User: The target is a bacterial HMA domain-containing protein: MAQVKKVTLNIQGMHCNSCASGIQMVLQSTDGVLNASANYDAKKGEVEFDEERTNIDAILKAIEQLGYKAMPQ

The starting binder is a nanobody: EVQLVESGGGLVQPGGSLTLSCAASGFTSDDMFMAWYRQAPGKKRELVAGVFHDGRAFYMDSVKGRFTISRDNAKNSVYLQMNSLRAEDTAVYYCAASGTYEGGRTPFYWGQGTLVTVSS

Predicted structure:
């Protein structure tokens, strides 16, 4: 069965609201991610994913490819 | 009302080039993330390239070095220059844009898509 996990991320490098929108859009387009959001003012993201399809390291890599730094809270 | 209109799709030979265009209207801010996605038959829609408000672009590994995304804020448009096209690039290409984060979510807007076929 799917093993759903929810992780809060600290995200560095966001300088505007479109940064947060881009991160959210990319994560929501990533296989195994069920839901994602990003908040520019709080410098945080939240991701809900299926551990059978993806993992936190793949999600962090996707964020880093956009030019941001992310780590689990 | 928010609208995204794609154009530029068509039939092209392997190794060829196409430029896709997306005209955006109805947005009240130029602080938008814009992107191109594609969906091949029988596959999930996948991100191809995106461009942030400040013009910084990113690309998926499968297209890096072959595709270039750019935006023209004066025309409220985004473009995808596709070079060295391969059969696996065949897909319906969609323009996408983010809305404003509000109420715990960011809405995404999608165009109707433009078909790109890479075939001999």
């Amino acid at each position: 069965m799917a093993q759903v996990k929810k992780v809060t991320l600290n995200i560095q490098g966001m300088h505007c609201n479109s940064c947060a929108s881009g991160i959210q859009m990319v994560l929501q387009s990533t296989d195994g991610v069920l839901n994602a959001s990003a908040n520019y003012d709080a410098k945080k993201g939240e991701v809900e994913f299926d551990e059978e399809r993806t993992n936190i390291d793949a999600i962090l890599k996707a964020i880093e490819q956009l030019g941001y730094k992310a780590m689990p809270q | 009302e928010v609208q995204l209109v794609e154009s530029g799709g068509g039939l092209v030979q392997p190794g060829g080039s196409l430029t896709l265009s997306c005209a955006a209207s109805g947005f009240t801010s130029d602080d938008m993330f814009m992107a191109w996605y594609r969906q091949a038959p029988g596959k999930k829609r996948e991100l191809v390239a995106g461009v942030f408000h400040d013009g910084r672009a990113f690309y998926m590994d499968s297209v890096k070095g072959r595709f270039t995304i750019s935006r023209d804020n004066a025309k409220n448009s985004v473009y995808l220059q596709m070079n060295s096209l391969r059969a696996e690039d065949t897909a319906v290409y969609y323009c996408a844009a983010s809305g404003t984060y509000e109420g715990g979510r960011t809405p995404f807007y999608w165009g109707q898509g433009t078909l790109v076929t890479v075939s001999s």

Where do they meet?

Advisor: Mostly along a target helix. Binder Phe33 lies against its Ser21, Gly22 and Met25, and binder Phe108 against its Gln24, Met25 and Gln28. In CDR2, Phe52 covers target Ser18, Cys19 and Tyr68, while Phe58 meets target Val26 and Leu66. Framework residues Tyr37, Lys44 and Leu47 also take part. Numbering is sequential along each chain and follows no antibody scheme. All structures here are computed rather than measured, as is each verdict on what a mutation does to binding.

User: What does T106A do in the first round?

Advisor: It is predicted to be harmless, with no gain, so the starting design remains the parent, meaning the best design so far. Thr106 in CDR3 hydrogen-bonds to target Gln24, whereas alanine only grazes that residue and target Ser21. A salt bridge from binder Lys44 to target Asp31 also goes, though new packing elsewhere may compensate.

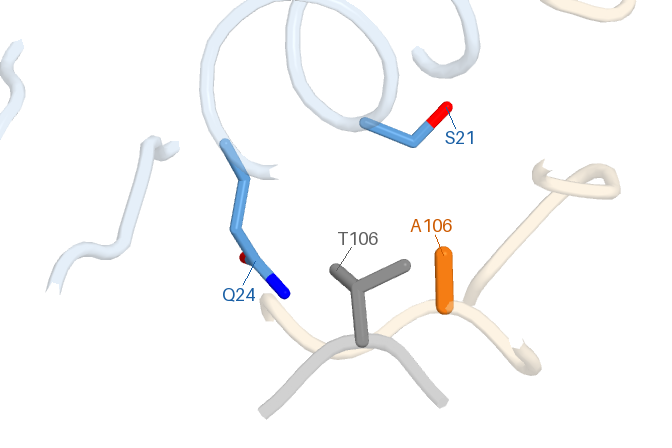
T106A beside target Ser21 and Gln24, with the old side chain gray, the new one orange and target residues blue. These views use one predicted model apiece and draw its polar contacts as dashes; a bond that most other predictions lack is treated as absent in the text.

User: And M32A together with T106I?

Advisor: The modelled interaction stays about as strong, and neither is kept. Position 32 in CDR1 only brushes target Ser18 with either side chain. Ile106 lacks threonine's hydroxyl, but packs against target Ala20, Ser21 and Gln24 and bonds to the last through its backbone. The extra packing brings no evident advantage.

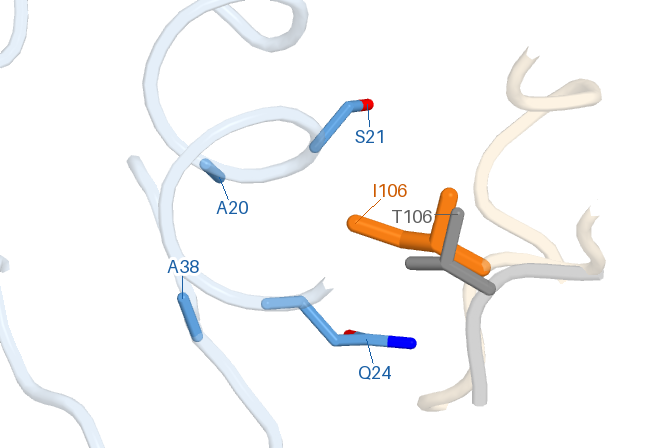
T106I with target Ala20, Ser21, Gln24 and Ala38.

User: What about H53S with Y101L?

Advisor: Predicted binding is essentially unchanged, so the parent stays. In CDR2, Ser53 makes a backbone hydrogen bond to target Ser18, which histidine hardly reaches. In CDR3, Tyr101 only skims target Ala38 and Asn39, and leucine has no lasting contact, so there is probably little to lose.

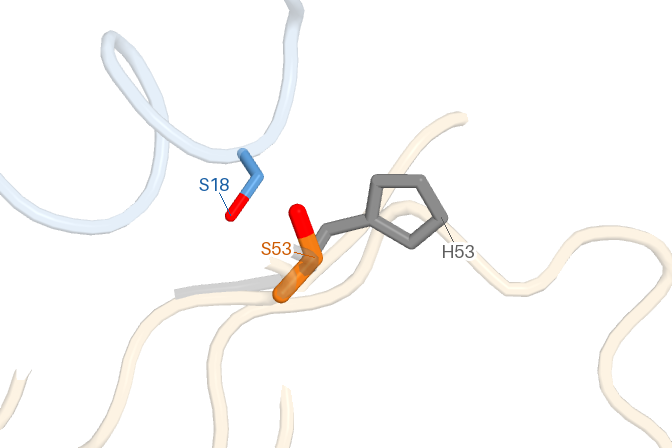
H53S next to target Ser18.

User: How do F52W and S98A fare?

Advisor: The modelled interface improves, and this becomes the parent. Trp52 keeps phenylalanine's contacts with target Cys19 and Tyr68 and exchanges target Ser18 for Gly22. Glycine leaves an open patch on a helix, which a broader ring may cover well. In CDR3, Ser98 scarcely meets target Ser21, while Ala98 rests against both it and target Met25, plausibly because a methyl suits that surface better than a hydroxyl.

Elsewhere, binder Ala96 gains contact with target Met25 as binder Tyr37 loses it. The mutations arrive together, so neither can take the credit alone.

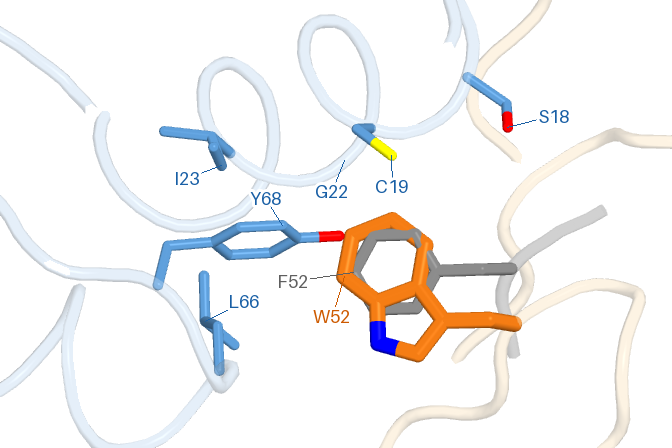
F52W among target Ser18, Cys19, Gly22, Leu66 and Tyr68.

User: What happens with Y101L alone on this parent?

Advisor: The modelled interface holds level, and the mutation is not carried forward. Tyrosine and leucine both merely graze target Ser21. A hydrogen bond appears between binder His53 and target Ser18 without shifting the outcome. The side chain at binder position 101 seems peripheral.

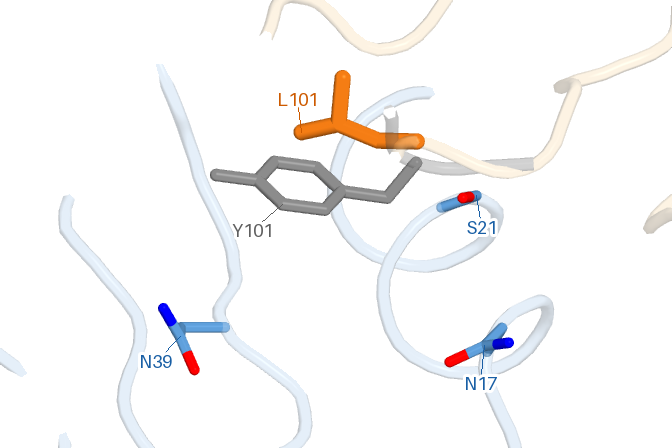
Y101L with target Asn17, Ser21 and Asn39.

User: Suppose F33D, H53M, T100L and T106H come together?

Advisor: They are predicted to impair binding severely and are discarded. In the parent, Phe33 covers target Gly22, Met25 and Val26, Thr106 contacts target Ser21 and Gln24, and His53 and Thr100 touch the target only lightly. The variant cannot be placed reliably, so its contacts are unknown. Putting a charged aspartate against that nonpolar patch is a plausible cause, but this round does not isolate it.

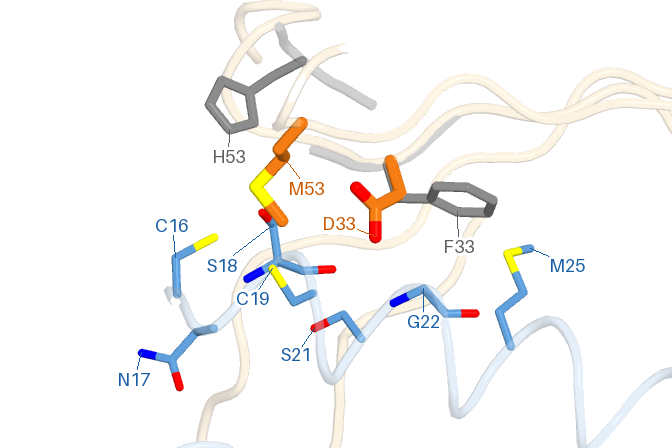
F33D and H53M, with the variant laid onto the parent's pose, near target Cys16, Ser18, Gly22 and Met25.

User: What does M32Y do?

Advisor: The modelled interaction gets stronger, and Tyr32 joins the parent. Met32 has no steady target contact, and tyrosine only brushes target Ser18, so direct contact explains little. Its neighbours change more: binder Asp31 now uses its side chain, in place of its backbone, to hydrogen-bond to target Ser18, and binder Thr100 packs against target Asn17. The ring may help position these loops.

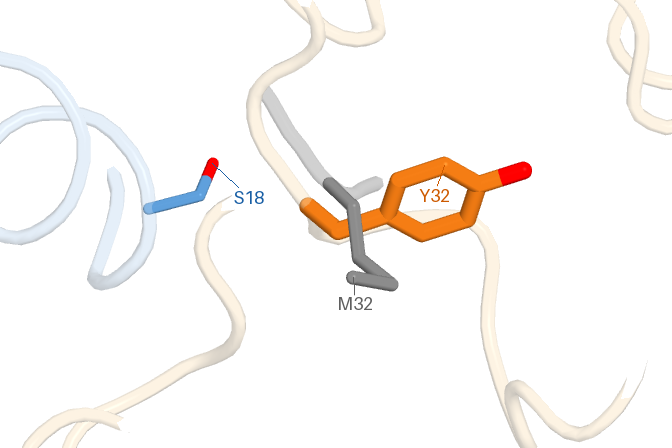
M32Y beside target Ser18.

User: And F58Y?

Advisor: This one is predicted to be harmful, so Phe58 stays. Phenylalanine lies against target Leu66, and tyrosine reaches target Val26 as well. However, binder Phe33 loses its own contact with that valine, and binder Lys44 loses its salt bridge to target Asp31. The added hydroxyl may be awkward beside these nonpolar residues and disturb the surrounding fit.

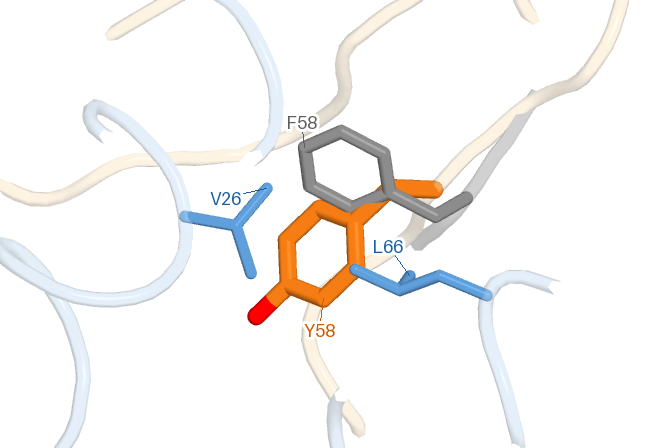
F58Y near target Val26 and Leu66, with the old binder laid onto the new pose.

User: How about D31S, F58L, G99S and T100Y?

Advisor: The modelled interface deteriorates sharply, and the parent is retained. Ser31 loses aspartate's hydrogen bonds to target Ser18. Leu58 still meets target Leu66, and Ser99 keeps glycine's backbone bond to target Ser21. Tyr100 stays against target Asn17 and adds a backbone bond to target Ser21, but gives up threonine's packing on target Ser18. A looser hold around that serine may contribute, though the blame cannot be apportioned.

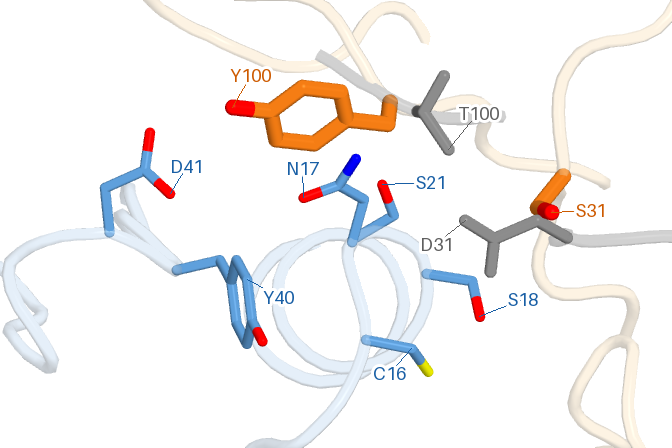
T100Y and D31S with target Cys16, Asn17, Ser18 and Ser21.

User: What comes of A98Y?

Advisor: The modelled interaction gets far weaker, so alanine remains. Ala98 sits close against target Ser21 and Met25, while with tyrosine no dependable binding arrangement emerges. The likely reason is size: a space that suits a methyl group may have no room for an aromatic ring.

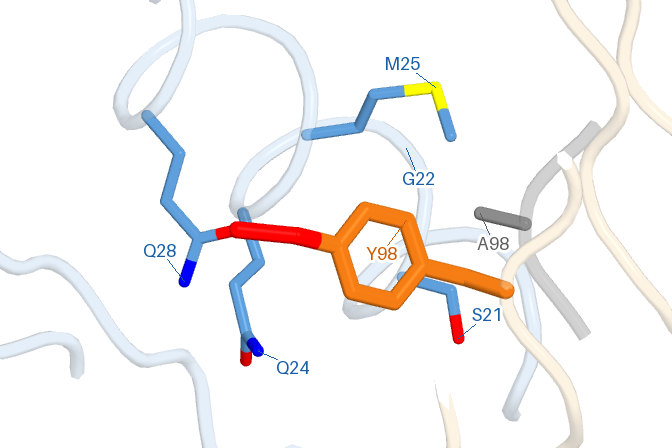
A98Y with target Ser21, Gly22, Gln24, Met25 and Gln28.

User: And D31S by itself?

Advisor: It is predicted to impair binding and is dropped. Binder Asp31 hydrogen-bonds to both the backbone and side chain of target Ser18, which the shorter serine hardly reaches. Binder Thr100 also loses its packing against target Asn17. This supports a role for the carboxylate, although the loss is smaller than in the combined round, suggesting that the other mutations there add harm.

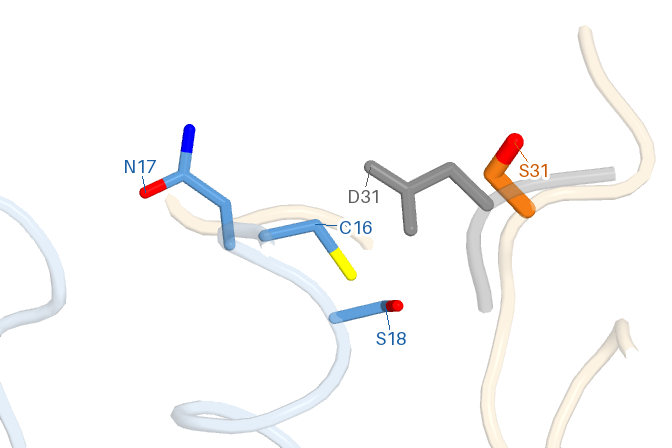
D31S near target Cys16, Asn17 and Ser18.

User: What is the effect of H53R?

Advisor: The mutation is predicted to be helpful and is carried forward. Like histidine, arginine only skims target Cys16 and Ser18. Binder Tyr101 gains a backbone hydrogen bond to target Asn17, while binder Lys44 loses its salt bridge to target Asp31. These contacts do not clearly explain the gain.

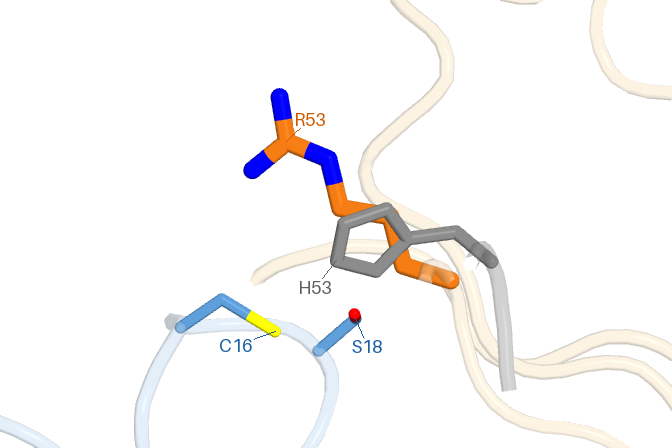
H53R beside target Cys16 and Ser18.

User: What about G99A, G103S, T106A and P107E, all in CDR3?

Advisor: Together they improve the modelled interface, giving a new parent. Ala99 loses glycine's backbone bond to target Ser21. Ala106 still packs against that serine but cannot make threonine's bond to target Gln24. Positions 103 and 107 have no stable target contact before or after. Elsewhere, binder Asp31 gains packing against target Cys16, while binder Arg56 and Tyr101 lose hydrogen bonds.

The contacts offer little explanation. A more favorable loop shape is possible, but no single mutation can be credited.

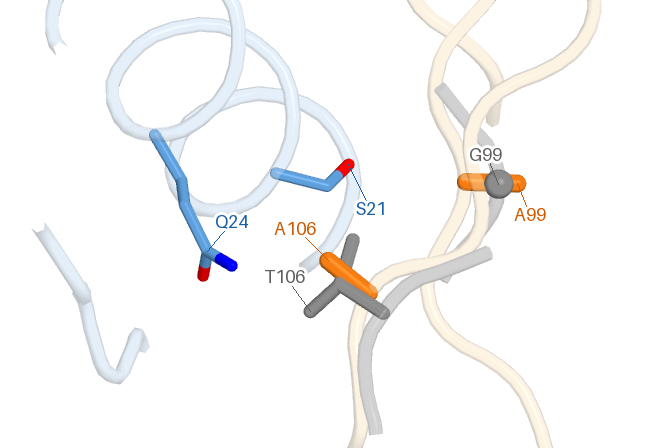
T106A and G99A with target Ser21 and Gln24.

User: How does A98Y fare in this altered loop?

Advisor: It is again predicted to be very harmful, and the parent stands. Ala98 here packs against target Ser21 and Met25 and makes a backbone hydrogen bond to that serine. The tyrosine variant has no trustworthy placement. The same result in both loop sequences strengthens the inference that space is tight.

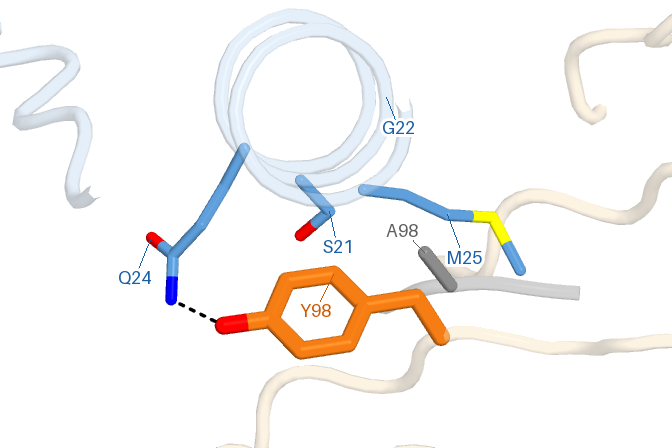
A98Y with target Ser21, Gly22, Gln24 and Met25.

User: And D31E, Y32N, F33G and Y109I?

Advisor: The modelled interaction becomes much weaker, so none is kept. In the parent, Asp31 holds target Cys16 and Ser18, Phe33 covers target Gly22, Met25 and Val26, and Tyr32 and Tyr109 make only glancing contacts. The variant's position is too uncertain to assign new ones. Glycine removes the Phe33 ring entirely and glutamate may overreach target Ser18, but either explanation is an inference.

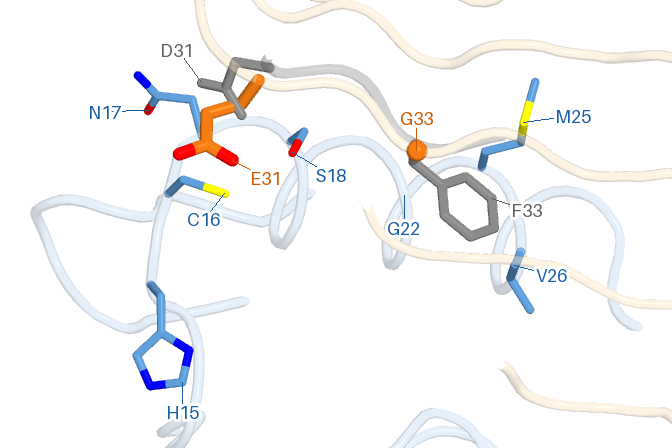
F33G and D31E, with the variant laid onto the parent's pose, near target Cys16, Ser18, Gly22, Met25 and Val26.

User: What do A96P, A98L, F108I and Y109D do?

Advisor: The modelled interface deteriorates greatly, and they are rejected. Pro96 nearly loses alanine's contact with target Met25, and Asp109 loses tyrosine's faint one. Leu98 keeps target Met25 but meets target Gln24 in place of Ser21, while Ile108 keeps target Met25 and Gln28 but lets go of Gln24.

The binder shifts, and although its Trp52 gains contacts, its Asp31 loses its hold on target Cys16 and Ser18. Extra bulk at position 98 would fit the tyrosine results, though proline could also distort the backbone.

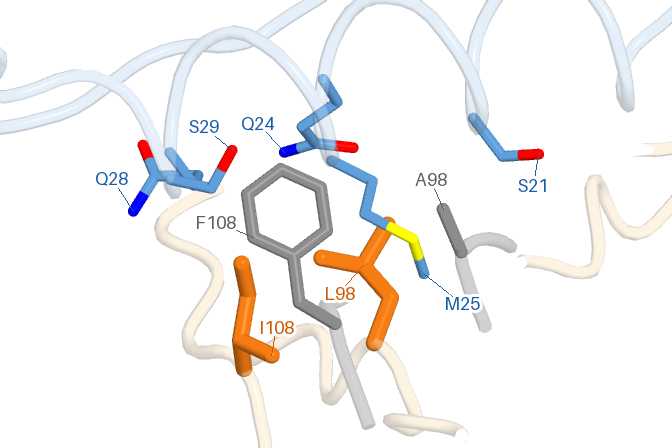
A98L and F108I near target Ser21, Gln24, Met25 and Gln28, with the old binder laid onto the new pose.

User: Which design comes out best overall?

Advisor: The one carrying M32Y, F52W, H53R, S98A, G99A, G103S, T106A and P107E: EVQLVESGGGLVQPGGSLTLSCAASGFTSDDYFMAWYRQAPGKKRELVAGVWRDGRAFYMDSVKGRFTISRDNAKNSVYLQMNSLRAEDTAVYYCAAAATYESGRAEFYWGQGTLVTVSS

It is predicted to bind far better than the starting design, and its interface is modelled with confidence.

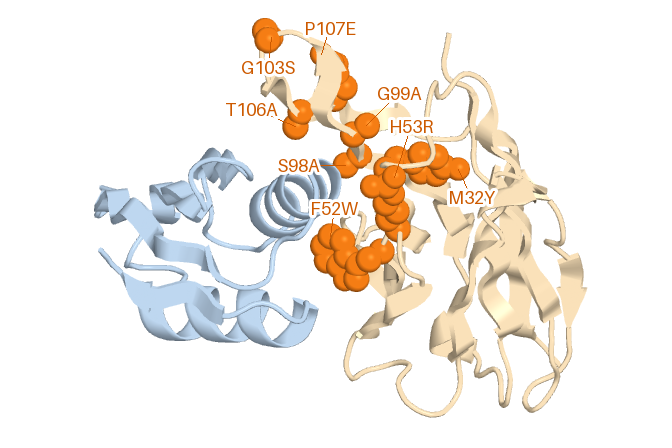
The whole final complex, with the target pale blue, the binder pale orange and side chains that differ from the start as orange spheres.

User: So what does this target want from a binder?

Advisor: The predictions favor nonpolar cover around target Gly22, Met25 and Val26. Binder Phe33, Trp52, Phe108 and Trp110 supply rings, supported by Leu47, while small alanines at 96 and 98 fit close against the helix. At the edges, they favor aspartate over serine at binder position 31, for hydrogen bonds to target Ser18, and phenylalanine over tyrosine at 58, against target Leu66. Binder Tyr32 and Arg53 are favored despite little direct contact, whereas position 101 tolerates leucine and 106 does not need a hydroxyl.

The predictions argue against bulk at binder position 98 and against losing the carboxylate at 31. They also suggest keeping the ring at 33, although that evidence comes only from combined mutations.